Editing a minibinder against dTTP/UTP pyrophosphatase

The target was dTTP/UTP pyrophosphatase from Suipraeoptans intestinalis.

Target sequence: MKEDTILQIILASQSPRRRQLLELCGLSFSVRTAPCEEASISQKIRSQTAHLDAYRQADHLTKALSREKALSVFRSFPSDVVIGADTVVVSGDRILEKPGDPKEAEEMLLSLCGITHRVYTGVTLLAPSYDHTFSSFATVEFFKDSPAMRHIICAYLRSGSPMDKAGAYGIQDFGSLMVKSIQGDFYTVVGLPVGLLYQKLLEIPQIHLQTDLQRR

Starting binder sequence: SEDEKDEQELMVAVVLADFLAEHQDKITQEDFAQFLPLKKEMAAEGATAEEAEERFQELFDELQAQ

All structures and outcomes here were predicted computationally, and none has been tested by experiment.

The first mutant changed D to T at position 18, in the binder's first helix. It was a far poorer predicted binder than the reference, meaning the best design so far, which at this point was the starting sequence. D18 had both hydrogen bonded to the target's H151 and rested against it. T18 kept a hydrogen bond but lost the packing, which suggested that the bond alone was not enough.

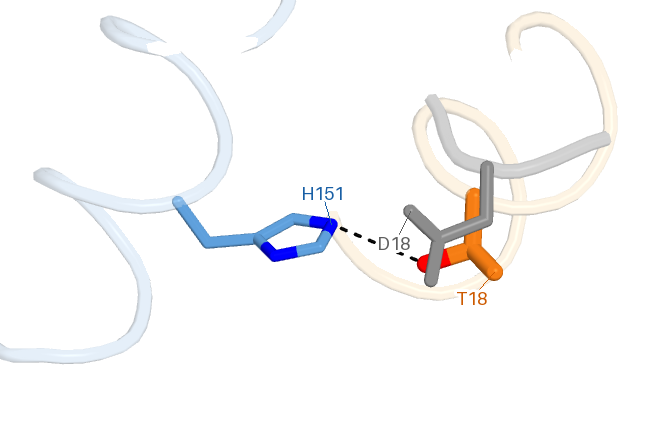
D to T at position 18, with the old side chain in gray, the new one in orange and the target's H151 in blue. The close-ups each come from a single predicted structure, whose polar contacts are dashed; the text counts only contacts that most of the models share.

Changing D to E at position 3, near the start of the same helix, left predicted binding essentially unchanged, and the edit was not kept. D3 had formed a salt bridge with the target's K144, whereas the longer E3 only grazed that lysine. This charge pair apparently contributed little.

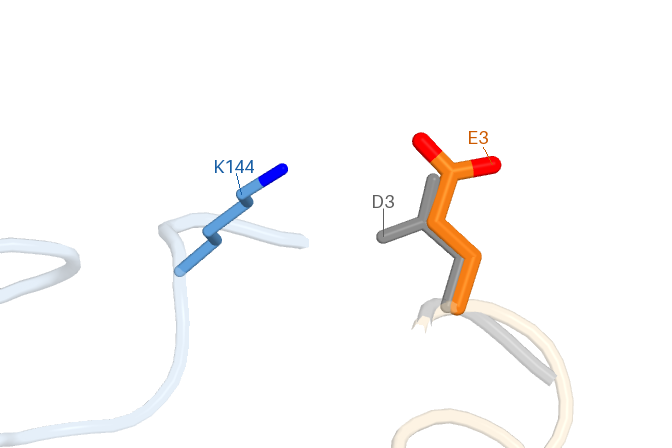
D to E at position 3, shown with the target's K144.

The next mutant, L to T at position 10 in the first helix, scored far below the reference. L10 had sat against the target's F143 and A148, a nonpolar surface well suited to leucine. With T10, the binder could not be placed reliably on the target. Threonine is shorter and carries a hydroxyl group, so it probably covered that surface poorly.

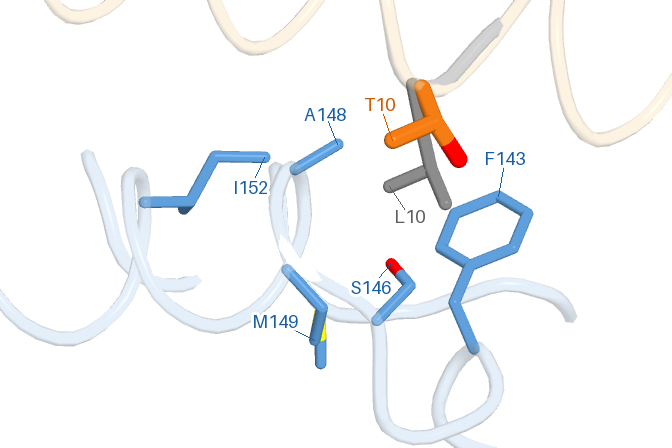
L to T at position 10, laid onto the earlier design's pose, with the target's F143, S146, A148, M149 and I152.

An edit of D to L at position 18 was predicted to be severely damaging. The binding arrangement became uncertain, leaving no trustworthy new contacts to examine. A leucine side chain cannot supply the hydrogen bond that D18 made to the target's H151, and extra nonpolar surface seemed to be no substitute for the fit of aspartate.

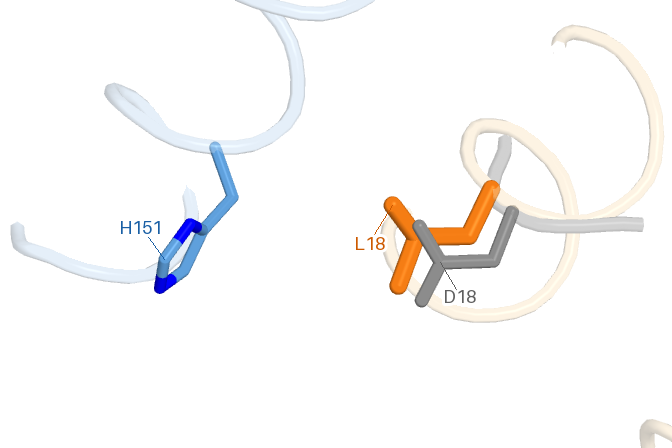
D to L at position 18, beside the target's H151.

With V to K at position 14, also in the first helix, predicted binding was reduced. V14 had nestled against A148, H151 and I152 on a target helix. K14 still reached A148 and H151 but lost I152. Lysine's hydrocarbon stem may have stood in for part of the valine, while its charged tip would be harder to accommodate near a nonpolar residue.

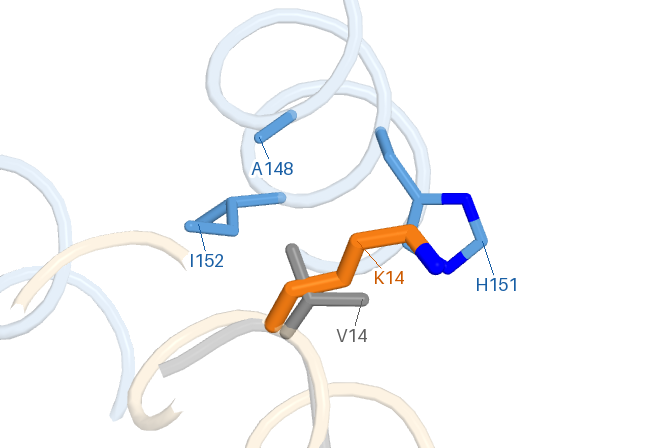
V to K at position 14, with the target's A148, H151 and I152.

The mutant carrying L to K at position 10 was a much poorer predicted binder. In place of leucine's defined contacts with the target's F143 and A148, there was no dependable model of the complex. Lysine has the length that threonine lacks, but bringing its charge onto this oily patch would likely cost it favorable interactions with water.

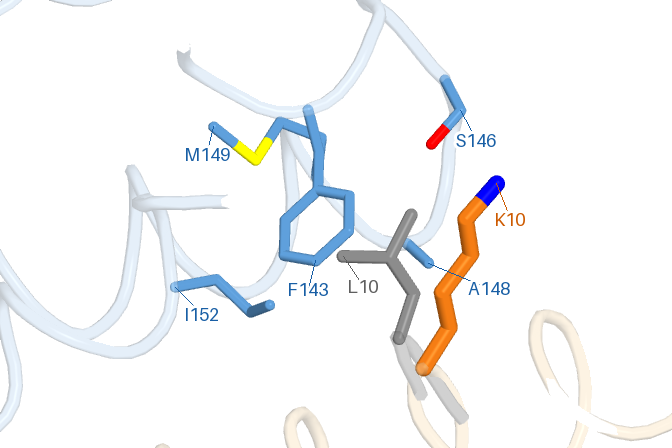
L to K at position 10, among the target's F143, S146, A148, M149 and I152.

One helical turn earlier, D to W at position 6 was computed to be strongly unfavorable. D6 had leaned on the target's F143 and K180 and formed a salt bridge with the lysine. W6 still touched both but could not pair with the charge, and the binder's E9 also lost its contact with F143. The missing salt bridge, the bulk of the indole ring or both could have been responsible.

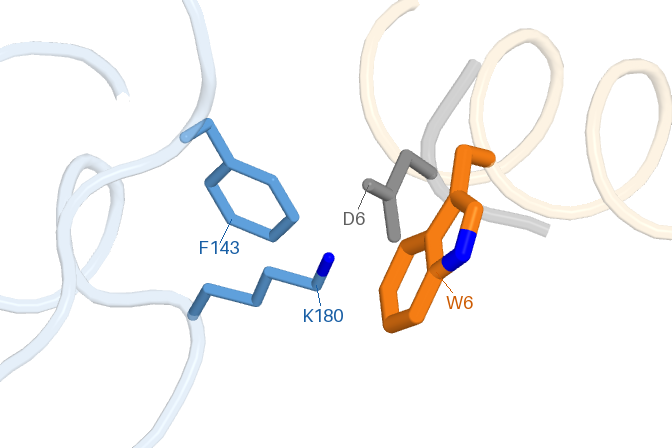
D to W at position 6, with the target's F143 and K180.

Predicted binding was sharply reduced by V to H at position 14. Valine had fitted against the target's A148, H151 and I152, but the histidine mutant had no convincing placement. Taken with the lysine result, this suggested that the site preferred a compact, nonpolar side chain to a larger, more polar one.

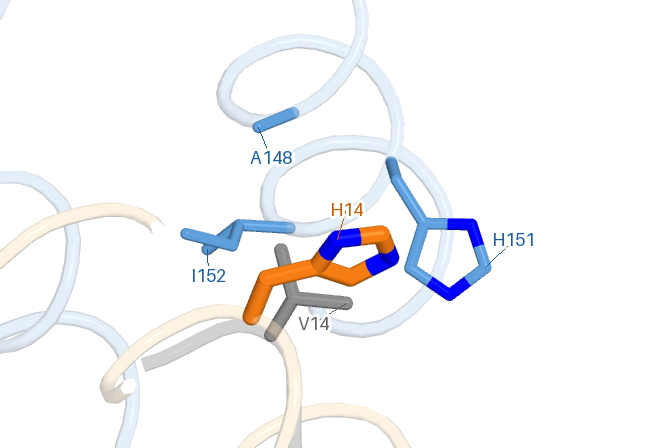
V to H at position 14, facing the target's A148, H151 and I152.

Next came D to E at position 18, which scored far below the reference. Like aspartate, E18 hydrogen bonded to the target's H151 and lay against it, so the contacts did not explain the drop. Perhaps the extra methylene group made the geometry less comfortable. Preserving charge and partner did not guarantee a harmless substitution.

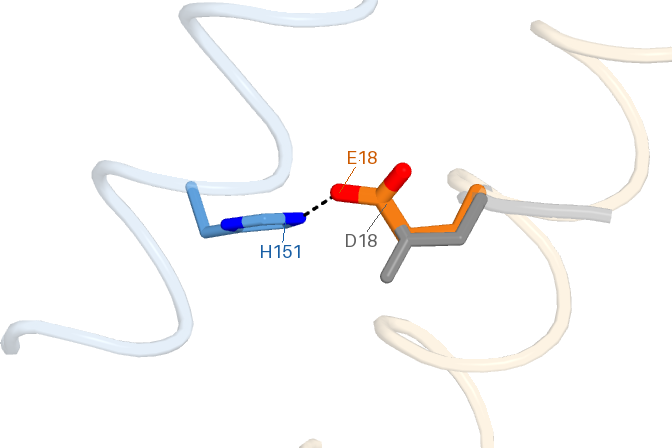
D to E at position 18, next to the target's H151.

Changing L to Y at position 10 was predicted to be highly damaging, and the starting sequence remained the reference. No reliable arrangement replaced the one in which leucine met the target's F143 and A148. Tyrosine offers plenty of nonpolar surface, but its rigid ring and hydroxyl may not have fitted. Threonine, lysine and tyrosine all altered the shape and added polarity, so those effects could not be separated.

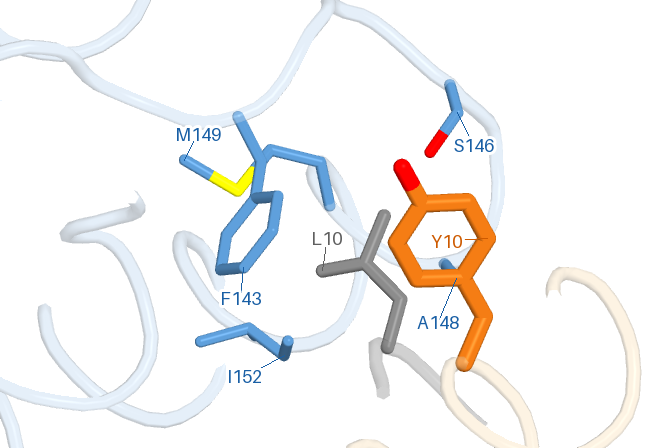
L to Y at position 10, with the target's F143, S146, A148, M149 and I152.

The mutant with A to G at position 13, in the first helix, was a better predicted binder and became the reference. A13 had rested on the target's L177, while G13 only skimmed L177 and I152. Meanwhile, the binder's L10 gained contact with the target's M149. Glycine usually costs a helix some stability, but removing the methyl group may have let this helix settle differently against the target, to the benefit of a neighboring side chain.

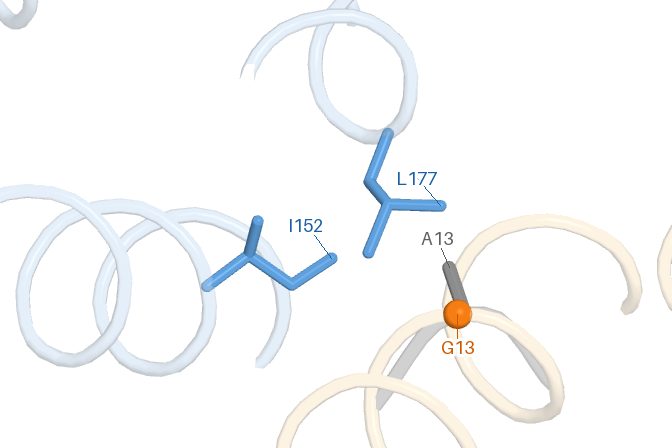
A to G at position 13, with the target's I152 and L177.

On that G13 background, L to R at position 36 in the second helix was predicted to be tolerated, with no clear gain, and was not adopted. L36 had only brushed the target's S176 and L177, and R36 made similarly faint contact with I171, S176 and F186. Neither side chain engaged the target closely, which probably explained why adding a charge mattered so little.

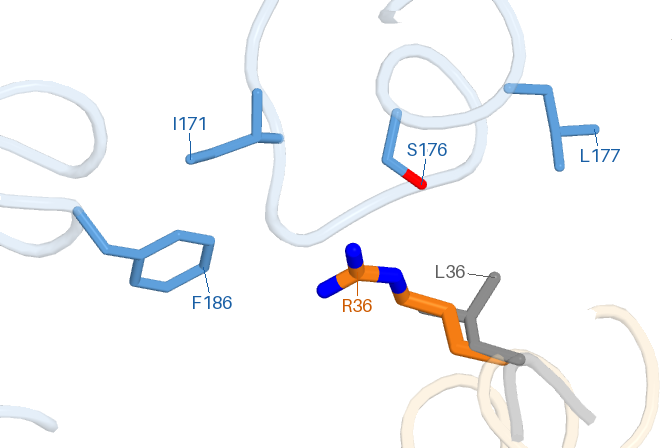
L to R at position 36, with the target's I171, S176, L177 and F186.

An edit of G to I at position 13 was computed to be unfavorable, so glycine stayed. Where G13 had made little contact, I13 pressed against the target's F143, I152 and L177, and the binder's D3 regained a salt bridge to K144 that the reference lacked. However, the binder's L10 lost the target's M149, and its K39 lost L177. The larger side chain may have acted as a wedge, making contacts of its own while disturbing the fit around it.

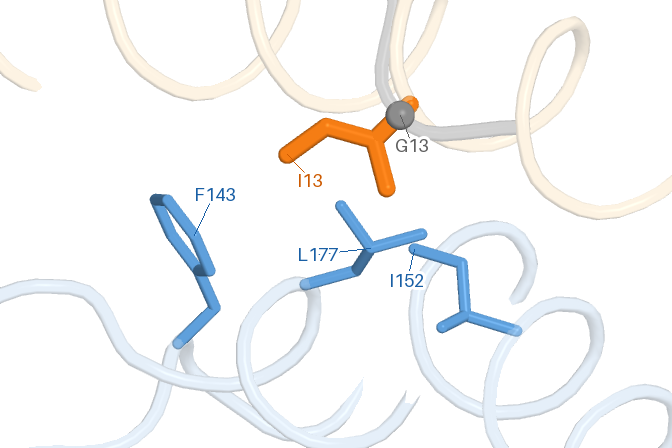
G to I at position 13, with the target's F143, I152 and L177.

Predicted binding was about the same after F to I at position 32, in the second helix, and the reference kept its phenylalanine. F32 had spread across the target's Q172, D173 and F174, while the smaller I32 held only D173. Elsewhere, the binder's L10 recovered contact with the target's A148. Either that offset the loss, or the aromatic ring had contributed less than its reach suggested.

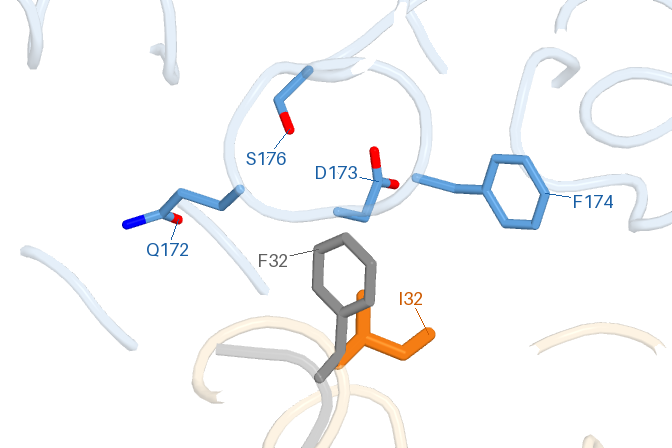
F to I at position 32, with the target's Q172, D173, F174 and S176.

Changing A to L at position 21, in the first helix, was predicted to be advantageous, and this edit joined G13 in the reference. A21 had made no consistent contact with the target, whereas L21 reached A155, R158 and S159 on a target helix. The binder's A17 also shifted its contact from the target's F174 to I152. Leucine probably bridged a gap that alanine was too short to cross. Even charged and polar residues such as arginine and serine offer carbon atoms for a nonpolar side chain to lie against.

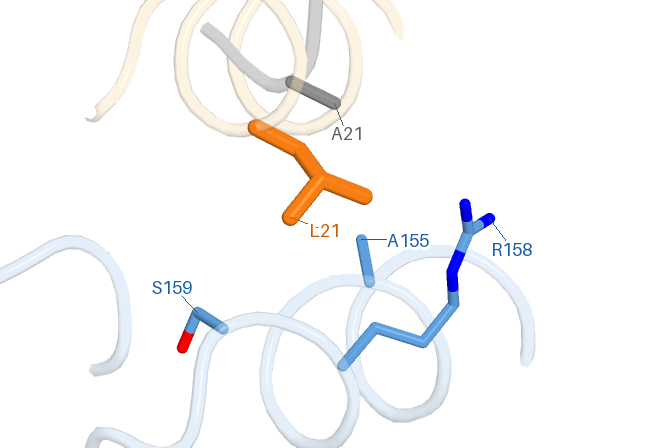
A to L at position 21, with the target's A155, R158 and S159.

The mutant with E to L at position 9, in the first helix, scored about level with the new reference and was set aside. Both glutamate and leucine lay against the target's F143. The carbon stem of glutamate may already have supplied what the ring needed from this side, leaving little to gain from a fully nonpolar residue.

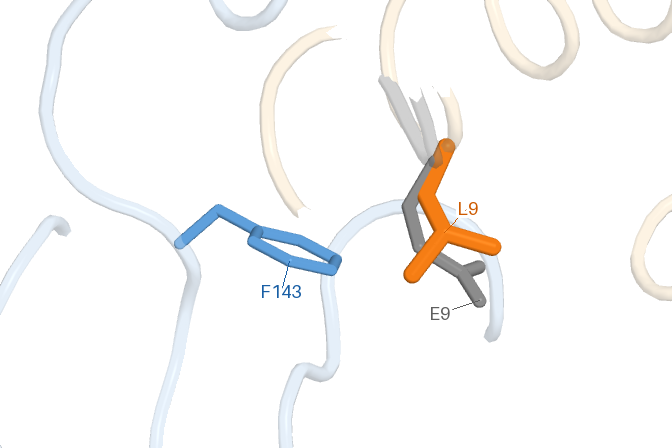
E to L at position 9, beside the target's F143.

Near the binder's N terminus, E to V at position 2 left predicted binding roughly unchanged and was not carried forward. E2 had formed a salt bridge with the target's K180, while V2 had no lasting contact with the target. As at position 3, the charge pair seemed dispensable, perhaps because water competes well for charges at the end of a helix.

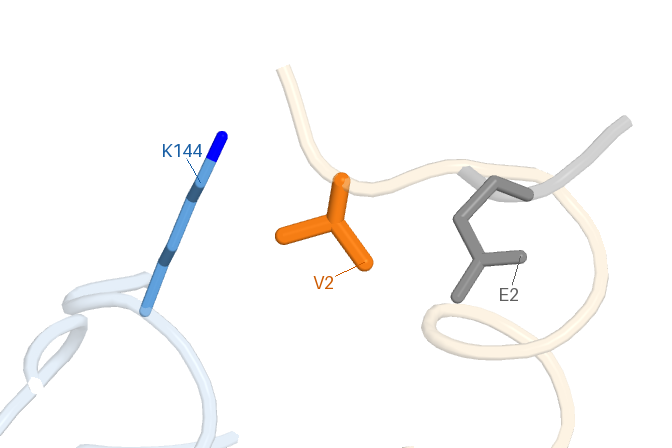
E to V at position 2, with the old binder laid onto the new pose and the target's K144 drawn.

The best design overall combined A to G at position 13 with A to L at position 21. It was a far better predicted binder than the starting sequence, and its interface was modelled with confidence.

Final binder sequence: SEDEKDEQELMVGVVLADFLLEHQDKITQEDFAQFLPLKKEMAAEGATAEEAEERFQELFDELQAQ

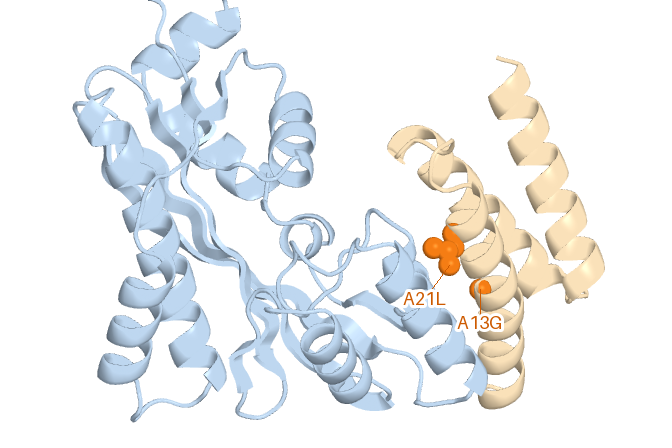
The whole final complex, with the target in pale blue, the binder in pale orange and the side chains that differ from the start as orange spheres.

Taken together, the predictions favored a binder whose first helix laid a closely fitted nonpolar stripe along the target. That meant leucine at position 10 against the target's F143 and M149, a compact valine at position 14 against A148, H151 and I152, and leucine at position 21 reaching A155, R158 and S159. Position 13 did best with no side chain, as glycine scored above both alanine and isoleucine. Beside the stripe, the predictions favored aspartate at position 6, paired with the target's K180, and at position 18, hydrogen bonded to and resting against the target's H151.

Binder positions 2, 3, 9, 32 and 36 each tolerated the single replacement tried. The final model also placed the binder's L16 and K39 against the target's L177, A17 against I152 and L20 against F174, with the binder's Q29 hydrogen bonded to the target's Q20. Those binder residues were never edited, so their importance remained untested.

The edits to avoid, by these predictions, were polar or charged side chains at positions 10 and 14, a bulky neutral ring at position 6, added bulk at position 13, and every replacement tried for D18, even glutamate. Extra side chain size was favored where it appeared to reach unused target surface, and disfavored where it seemed to disturb a fit that was already close.